# A nanobody against a histidine-containing phosphotransfer protein

The target is a histidine-containing phosphotransfer protein from rosids, and the binder is a nanobody. Residues are numbered sequentially along each chain.

Target sequence: MMLLLKELLNDNYKEIEQLEDDDNPGFLEEVFDSFWSNSTQLLASIEEDMYKTPPDYISMDKNLHQLKGSSASVGANKIRITVDIIREHLKEENLEIAKGSLRKLKMEHTTLKFKLDDYFQLLKQLGAAGP

Starting nanobody: QVQLQESGGGLVQAGGSLRLSCAASGRIFSRLAMGWFRQAPGKEREFVAAVSASGGTTYYADSVKGRFTISRDNAKNTVFLQMNSLKPEDTAVYYCAGGLFADDGDGNWLFLYWGKGTQVTVSS

This is the structural model for those sequences.
Amino acid sequence: MMLLLKELLNDNYKEIEQLEDDDNPGFLEEVFDSFWSNSTQLLASIEEDMYKTPPDYISMDKNLHQLKGSSASVGANKIRITVDIIREHLKEENLEIAKGSLRKLKMEHTTLKFKLDDYFQLLKQLGAAGP
Amino acid sequence: QVQLQESGGGLVQAGGSLRLSCAASGRIFSRLAMGWFRQAPGKEREFVAAVSASGGTTYYADSVKGRFTISRDNAKNTVFLQMNSLKPEDTAVYYCAGGLFADDGDGNWLFLYWGKGTQVTVSS
């Protein structure tokens, strides 16, 4: 579990994890719930703008920049890297390659959410359990 | 859970000053970056100012630099926005926010907690 998450998350995640204590139980989940809400909205806006005629490059870059910042804040390193790749392709007006990278970004986003939801469920079972 | 409550808004003449306060509940306050945003009628919410968790680093929107000062008192779980030389364009609902940032260089944050807002009205 932890080794798989290590590939998806960097040291910023560990700093957030250390903020959780007996006085703020569930803080880590709360951070990621906010990240999911923010990132899901940004991804939808980016995709909408990418498929407009003409594409809205200014809006896409604004929203990608915000997604980069929120991803960096929670330590979602693969997502942050793919956002930068998309931004580079859009600067070169390589729209079809950017669309492919957006599909990869959506997969990485879904994968991280699934793995973190599983991890949080495991922690609840171990911490709350008594069987 | 962190809860944020703003106060200090009101009506003021152009050129005047106001000081906004934001009281935070929860022991995590000193570990969060804190900021102020504002939303004028019919406009999007915009960034005003932020301060790092330690209080050592501050950030300002260009439209308020030199006029507004953000500060925090971690012992009292409070963040402040001192607003000087107010203009009618500063009229808005002002929101306190708490969040996280990374040093990756772009200054964008994930804001987790938001206050309910306090109205500031600057008359000509």

Every structure and every effect on binding described here is a computed estimate, and none has been tested at the bench.

## The CDR3 loop, positions 100 to 110

Trial 1 makes the change p.Leu100Pro. In the starting design, the first incumbent, the binder's Leu100 lies in CDR3. Its side chain rests against the target's Ile16 and Val31, while its backbone hydrogen-bonds to the target's Ser73. The variant is far inferior by the score, so the incumbent stays. The model finds no settled position for Pro100, leaving no new contacts to read. A likely reason is that proline stiffens the loop and lacks leucine's branched, greasy side chain.

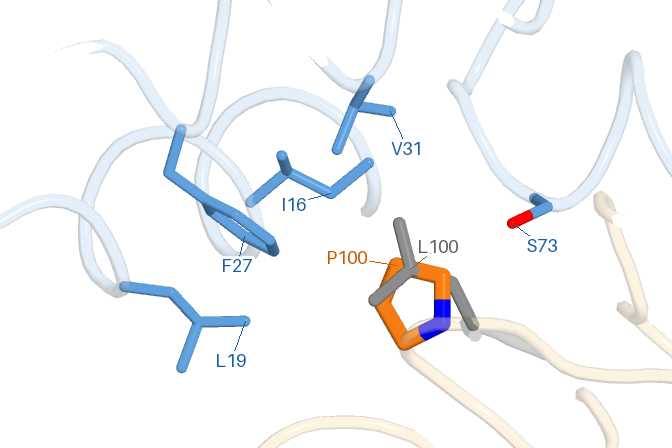
Close-up of p.Leu100Pro with target residues Ile16, Leu19, Phe27, Val31 and Ser73; the old side chain is gray, the new one orange and the target blue. Dashes in these pictures mark polar contacts in a single prediction; some don't hold up in repeat predictions, and the text doesn't count them.

Trial 2 returns to the same residue with p.Leu100Ala. The leucine being replaced still sits against target Ile16 and Val31, with its backbone bonded to Ser73. This change, too, is predicted to destabilize the complex by a large margin, and the incumbent is kept. Ala100 has no reliable placement either. Alanine is neither stiff like proline nor polar, so the shared problem is probably the missing bulk of the leucine side chain.

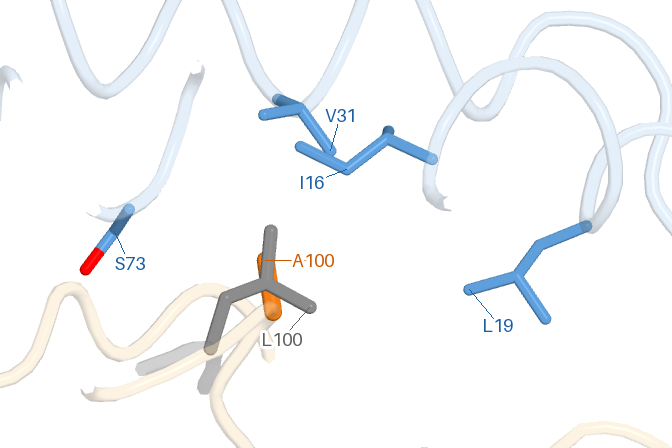
Close-up of p.Leu100Ala with target residues Ile16, Leu19, Val31 and Ser73.

Trial 3 moves one residue along, with p.Phe101Ser. The binder's Phe101 makes only glancing contact with the target's Ser73, despite its large aromatic ring. The variant comes out far ahead in the prediction and becomes the new incumbent. Ser101 does little more than brush the target's Asn12 and Ser73, so the contacts alone do not account for so large a gain. One inference is that a bulky, greasy ring is poorly placed where it finds so little to pack against.

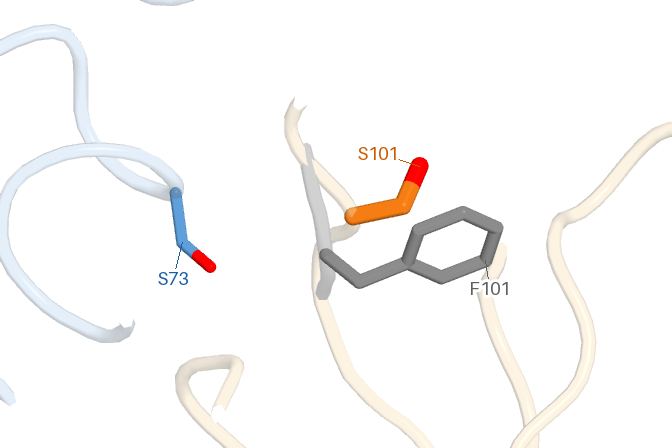
Close-up of p.Phe101Ser with target residue Ser73.

Trial 4 combines two changes, p.Ala102Val and p.Leu110Ile. In the incumbent, the binder's Ala102 nestles against the target's Ala72. Leu110 packs among target Phe35, Asn38 and Ser70, and its backbone hydrogen-bonds to Ser73. Together the changes are far inferior by the score, and the incumbent remains in place. Neither new residue is placed with confidence. Both replacements branch close to the backbone, which may suit a snug fit badly, but the trial cannot say which of them does the damage.

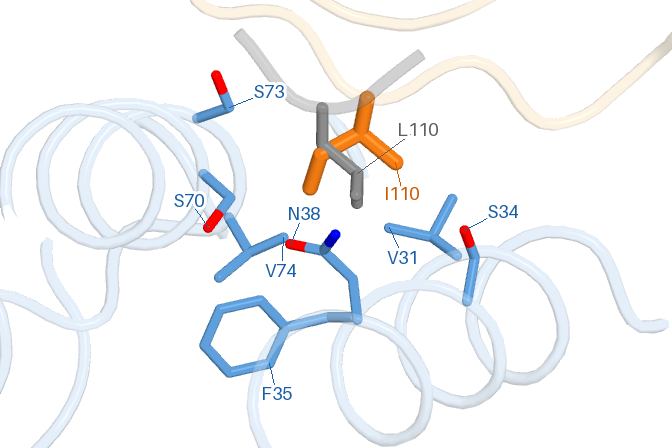
Close-up of p.Leu110Ile with target residues Val31, Ser34, Phe35, Asn38, Ser70, Ser73 and Val74.

## The CDR1 arginines

Trial 5 turns to CDR1 with p.Arg27Asn. The binder's Arg27 lies against the target's Asp23 and forms a salt bridge with it. The variant comes out behind in the prediction, by a plain margin, and the incumbent stays. Asn27 hydrogen-bonds to target Asp23 and Asn24, while the neighboring binder residue Ile28 loses its contact with Asn24. Asparagine is neutral, so its hydrogen bonds probably do not make up for the lost pairing of opposite charges.

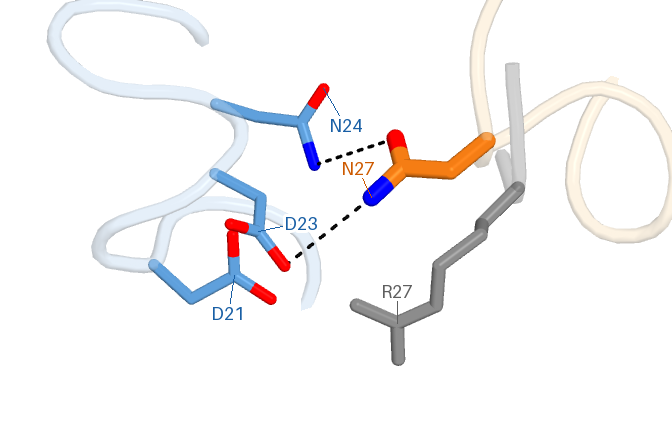
Close-up of p.Arg27Asn with target residues Asp21, Asp23 and Asn24.

Trial 6 makes the change p.Arg31Lys, also in CDR1. The binder's Arg31 rests on the target's Leu19, and its side chain hydrogen-bonds to the backbone of Gln18. By the score the two designs are about level, so the incumbent is retained. Lys31 keeps the contact with Leu19 but not the hydrogen bond. Elsewhere, binder Asn108 no longer packs against target Gln66, nor Tyr113 against Phe27. Lysine preserves both the positive charge and a long, flexible chain, which may be why so little changes overall.

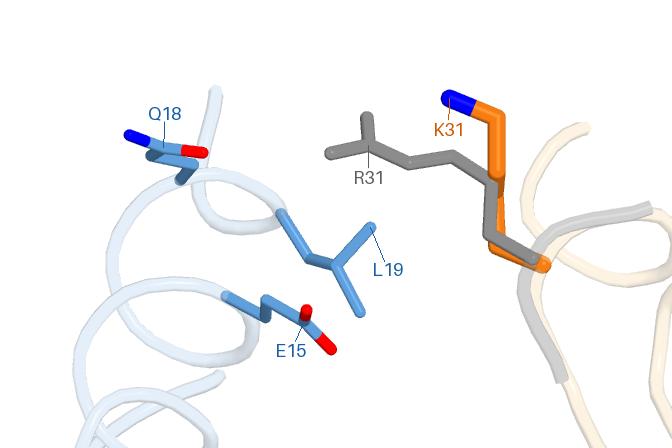
Close-up of p.Arg31Lys with target residues Glu15, Gln18 and Leu19.

## CDR3 again: positions 100, 106 and 101

Trial 7 brings a charge to position 100, with p.Leu100Arg. The incumbent's Leu100 has its side chain against target Ile16 and Val31 and its backbone bonded to Ser73. The change is predicted to destabilize the complex severely, and the incumbent holds. Arg100 does gain a salt bridge with the target's Glu15, and it keeps both the contact with Ile16 and the backbone hydrogen bond. However, it gives up Val31. Three binder contacts elsewhere also vanish: Glu44's salt bridge with Lys62, Asp106's hydrogen bond to His65 and Leu110's backbone hydrogen bond to Ser73. A charged chain is probably a poor substitute for a greasy one beside Ile16 and Val31, even with an acidic partner nearby.

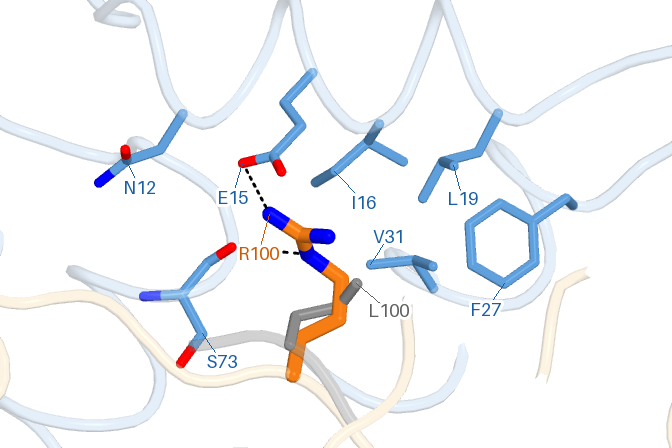
Close-up of p.Leu100Arg with target residues Asn12, Glu15, Ile16, Leu19, Phe27, Val31 and Ser73.

Trial 8 makes the change p.Asp106Thr. The binder's Asp106 hydrogen-bonds to the target's His65 and packs against it. The variant is inferior by the score, and by a wide margin, so the incumbent is unchanged. Thr106 merely grazes His65, and binder Leu110 loses its backbone hydrogen bond to Ser73. Threonine is polar but carries no charge, so the likely loss is aspartate's negatively charged group next to the histidine.

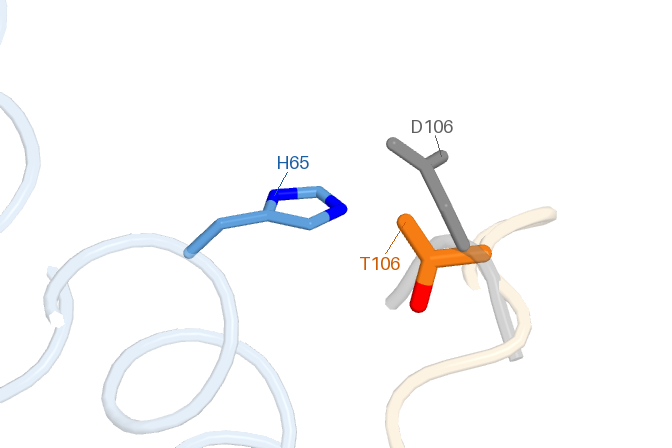
Close-up of p.Asp106Thr with target residue His65.

Trial 9 revisits position 101 with p.Ser101Arg. The incumbent's Ser101 touches target Asn12 and Ser73 only lightly. The arginine variant comes out behind in the prediction, and the serine stays. Arg101 has just a slight contact with Ser73 and none with Asn12. The side chain is long and positively charged yet finds no partner on the target, which plausibly makes it a burden.

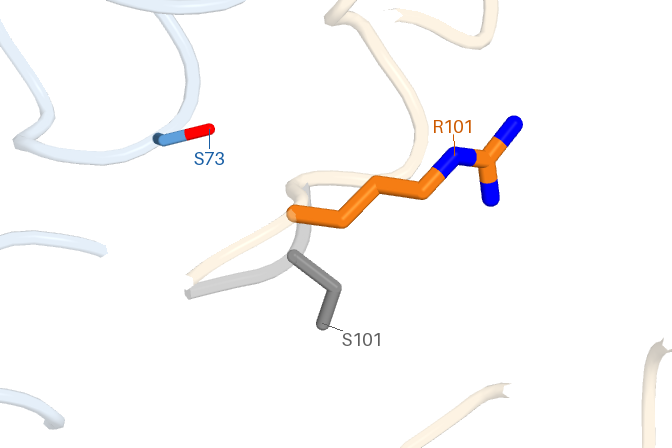
Close-up of p.Ser101Arg with target residue Ser73.

Trial 10 places the opposite charge at the same position, with p.Ser101Glu. The residue it replaces is the same serine, lightly touching Asn12 and Ser73. This variant is superior by the score, a plain improvement, and becomes the new incumbent. The backbone of Glu101 now hydrogen-bonds to the target's Asn12. The acidic side chain itself shows no contact that would explain the gain. Since arginine is disfavored here and glutamate favored, the position may prefer a negative charge to a positive one.

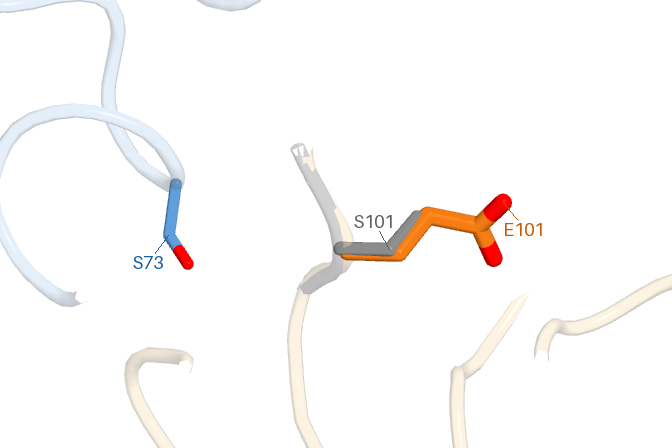
Close-up of p.Ser101Glu with target residue Ser73.

## CDR1 and its CDR3 neighbors

Trial 11 repeats p.Arg31Lys, this time beside Glu101. In the present incumbent, the binder's Arg31 rests against the target's Leu19 and no longer shows a hydrogen bond to Gln18. The prediction barely separates the two designs, and the incumbent stays. Lys31 occupies the same place against Leu19. With charge and contact both preserved, a near tie is unsurprising.

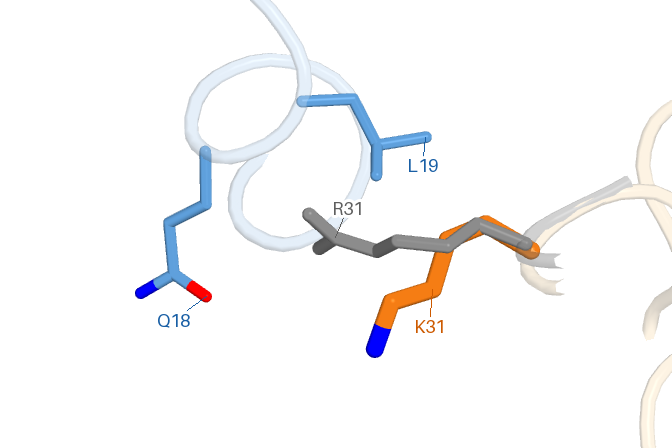
Close-up of p.Arg31Lys with target residues Gln18 and Leu19.

Trial 12 makes the change p.Asp104Tyr in CDR3. The binder's Asp104 packs against the target's Arg80 and forms a salt bridge with it. The outcome is essentially even by the score, so the aspartate is kept. Tyr104 gives up the salt bridge but spreads over target Lys68, Ala72 and Arg80. The larger aromatic surface may roughly compensate for the lost charge pair.

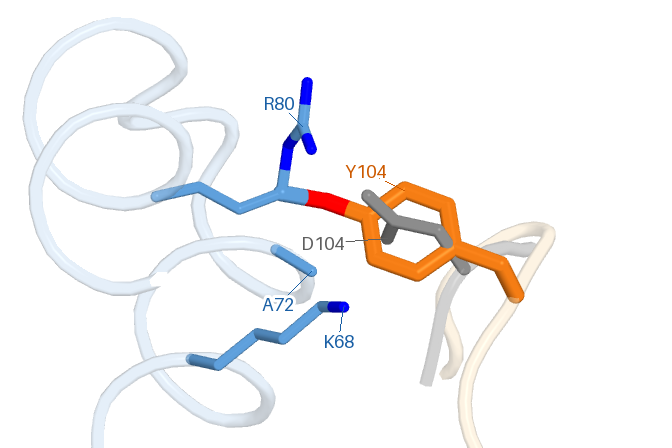
Close-up of p.Asp104Tyr with target residues Lys68, Ala72 and Arg80.

Trial 13 pairs p.Leu32Ile with p.Asp104Leu. The binder's Leu32, in CDR1, has no steady contact with the target, while Asp104 holds its salt bridge with Arg80. Once more the prediction shows no real difference, and the incumbent is retained. Ile32 still makes no lasting contact. Leu104 moves its packing to target Gly69 and Ala72, and binder Leu112 loses its contact with Phe27. Greasy packing at 104 may offset the missing salt bridge, although the paired changes could also be masking opposite effects.

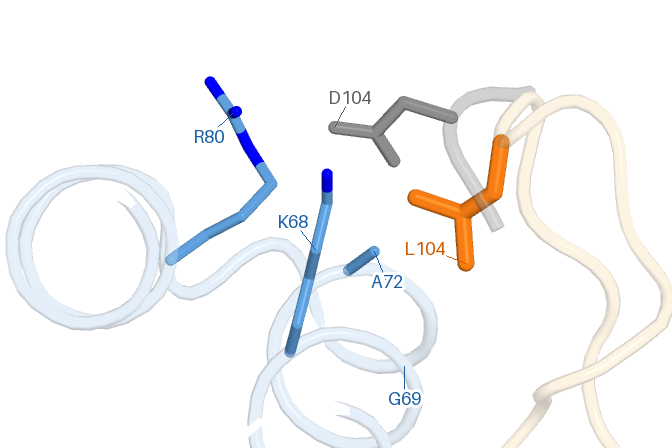
Close-up of p.Asp104Leu with target residues Lys68, Gly69, Ala72 and Arg80.

Trial 14 joins p.Leu32Asp to p.Tyr113Thr. Leu32 again has no steady partner on the target. The binder's Tyr113, in CDR3, packs against target Phe27 and Glu30 and hydrogen-bonds to Glu30. The double variant is predicted to destabilize the complex greatly, and the incumbent stands. The model places neither new residue with confidence. Threonine lacks the aromatic ring, and aspartate puts a charge where a greasy side chain was; either change, or both, could be responsible.

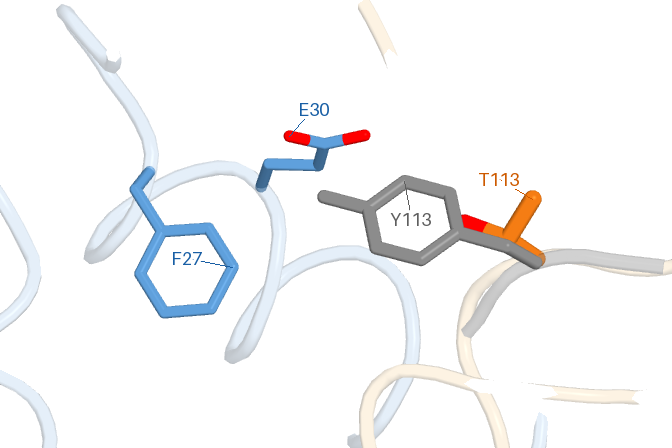
Close-up of p.Tyr113Thr, laid onto the earlier design's pose, with target residues Phe27 and Glu30.

## Positions 102, 31, 28 and 104

Trial 15 makes the change p.Ala102Ser. The binder's Ala102 sits against the target's Ala72. The variant is neither clearly ahead nor clearly behind in the prediction, so the incumbent is kept. Ser102 maintains the contact with Ala72. Serine is only slightly larger than alanine, so the space here can probably take its small hydroxyl group.

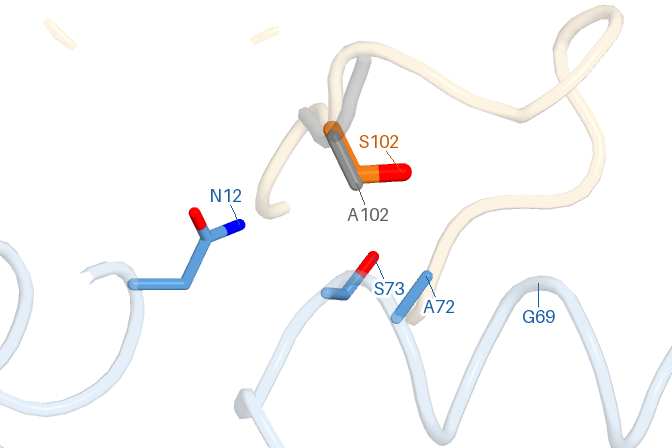
Close-up of p.Ala102Ser with target residues Asn12, Gly69, Ala72 and Ser73.

Trial 16 makes the change p.Arg31Leu. As before, the binder's Arg31 lies against the target's Leu19. Leucine proves inferior by the score, to a plain degree, and the arginine remains. Leu31 still packs against Leu19, so the listed contact does not explain the drop. Because lysine roughly matches arginine at this position, the missing positive charge is the likelier cause.

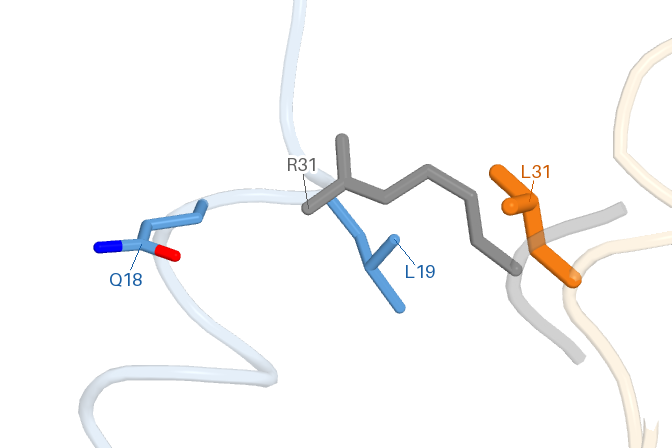
Close-up of p.Arg31Leu with target residues Gln18 and Leu19.

Trial 17 combines p.Ile28Leu with p.Asp104Glu. The binder's Ile28, in CDR1, packs against target Asn24 and Phe27; Asp104 pairs with Arg80. The double variant is predicted to stabilize the complex, a plain gain, and it becomes the new incumbent. Leu28 keeps both of its predecessor's contacts. Glu104 retains the salt bridge and also reaches Ala72. The binder's first residue, Gln1, now packs against Asn24 and Phe27, and its side chain hydrogen-bonds to the backbone of Pro25. Glutamate's extra length may help it span Ala72 and Arg80, but the trial cannot divide the credit between the two changes.

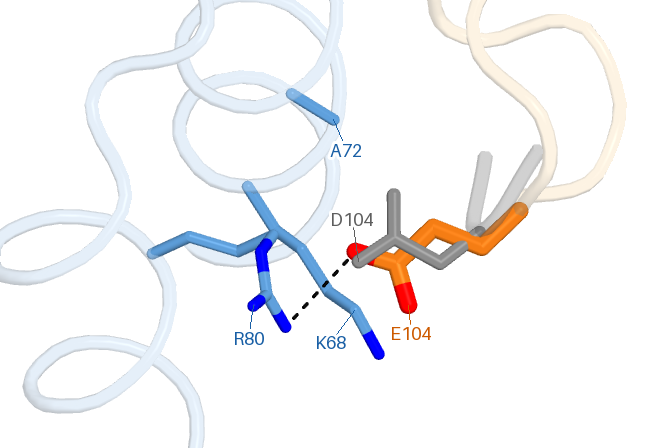
Close-up of p.Asp104Glu with target residues Lys68, Ala72 and Arg80.

## The complete interface

The overall best design is the variant from trial 17. It differs from the starting nanobody by Leu28, Glu101 and Glu104, and it is predicted to be far superior to it.

Best design: QVQLQESGGGLVQAGGSLRLSCAASGRLFSRLAMGWFRQAPGKEREFVAAVSASGGTTYYADSVKGRFTISRDNAKNTVFLQMNSLKPEDTAVYYCAGGLEADEGDGNWLFLYWGKGTQVTVSS

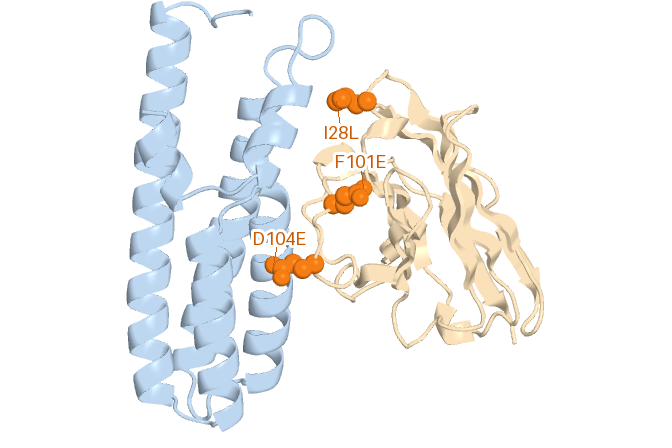
The whole final complex, with the target pale blue, the binder pale orange and the side chains that differ from the start shown as orange spheres.

## What this target wants from a binder

The predictions favor a greasy core in CDR3. Leu100, set against target Ile16 and Val31, is the clearest case: proline, alanine and arginine all fare far worse, which argues for a side chain that is both bulky and uncharged. Leu110 probably belongs to the same core, but its only replacement came paired with another change. Position 102, facing Ala72, accepts alanine or serine; valine appears only in that same failed pair, so a strict size limit is likely rather than shown.

Around this core, charge matters. The predictions favor a positive side chain at 27, opposite Asp23, and at 31, where lysine serves about as well as arginine but leucine does not. They favor aspartate over threonine at 106, beside His65. At 101, glutamate is preferred to serine, and serine to either phenylalanine or arginine, though the contacts only partly explain why. Position 104 is more forgiving: tyrosine holds level with aspartate, as does leucine in a paired trial, while glutamate belongs to a favorable pair with Leu28.

Tyr113, which meets Glu30, is best left aromatic, and Leu32 best left uncharged, though the evidence for both comes from a single joint trial. Glu44, Asn108 and Leu112 also contact the target in the best design but were never varied, so their importance remains open.

What the predictions advise against is trimming or charging Leu100, removing the positive charge at 27 or 31, neutralizing Asp106, and placing a large aromatic or positive side chain at 101.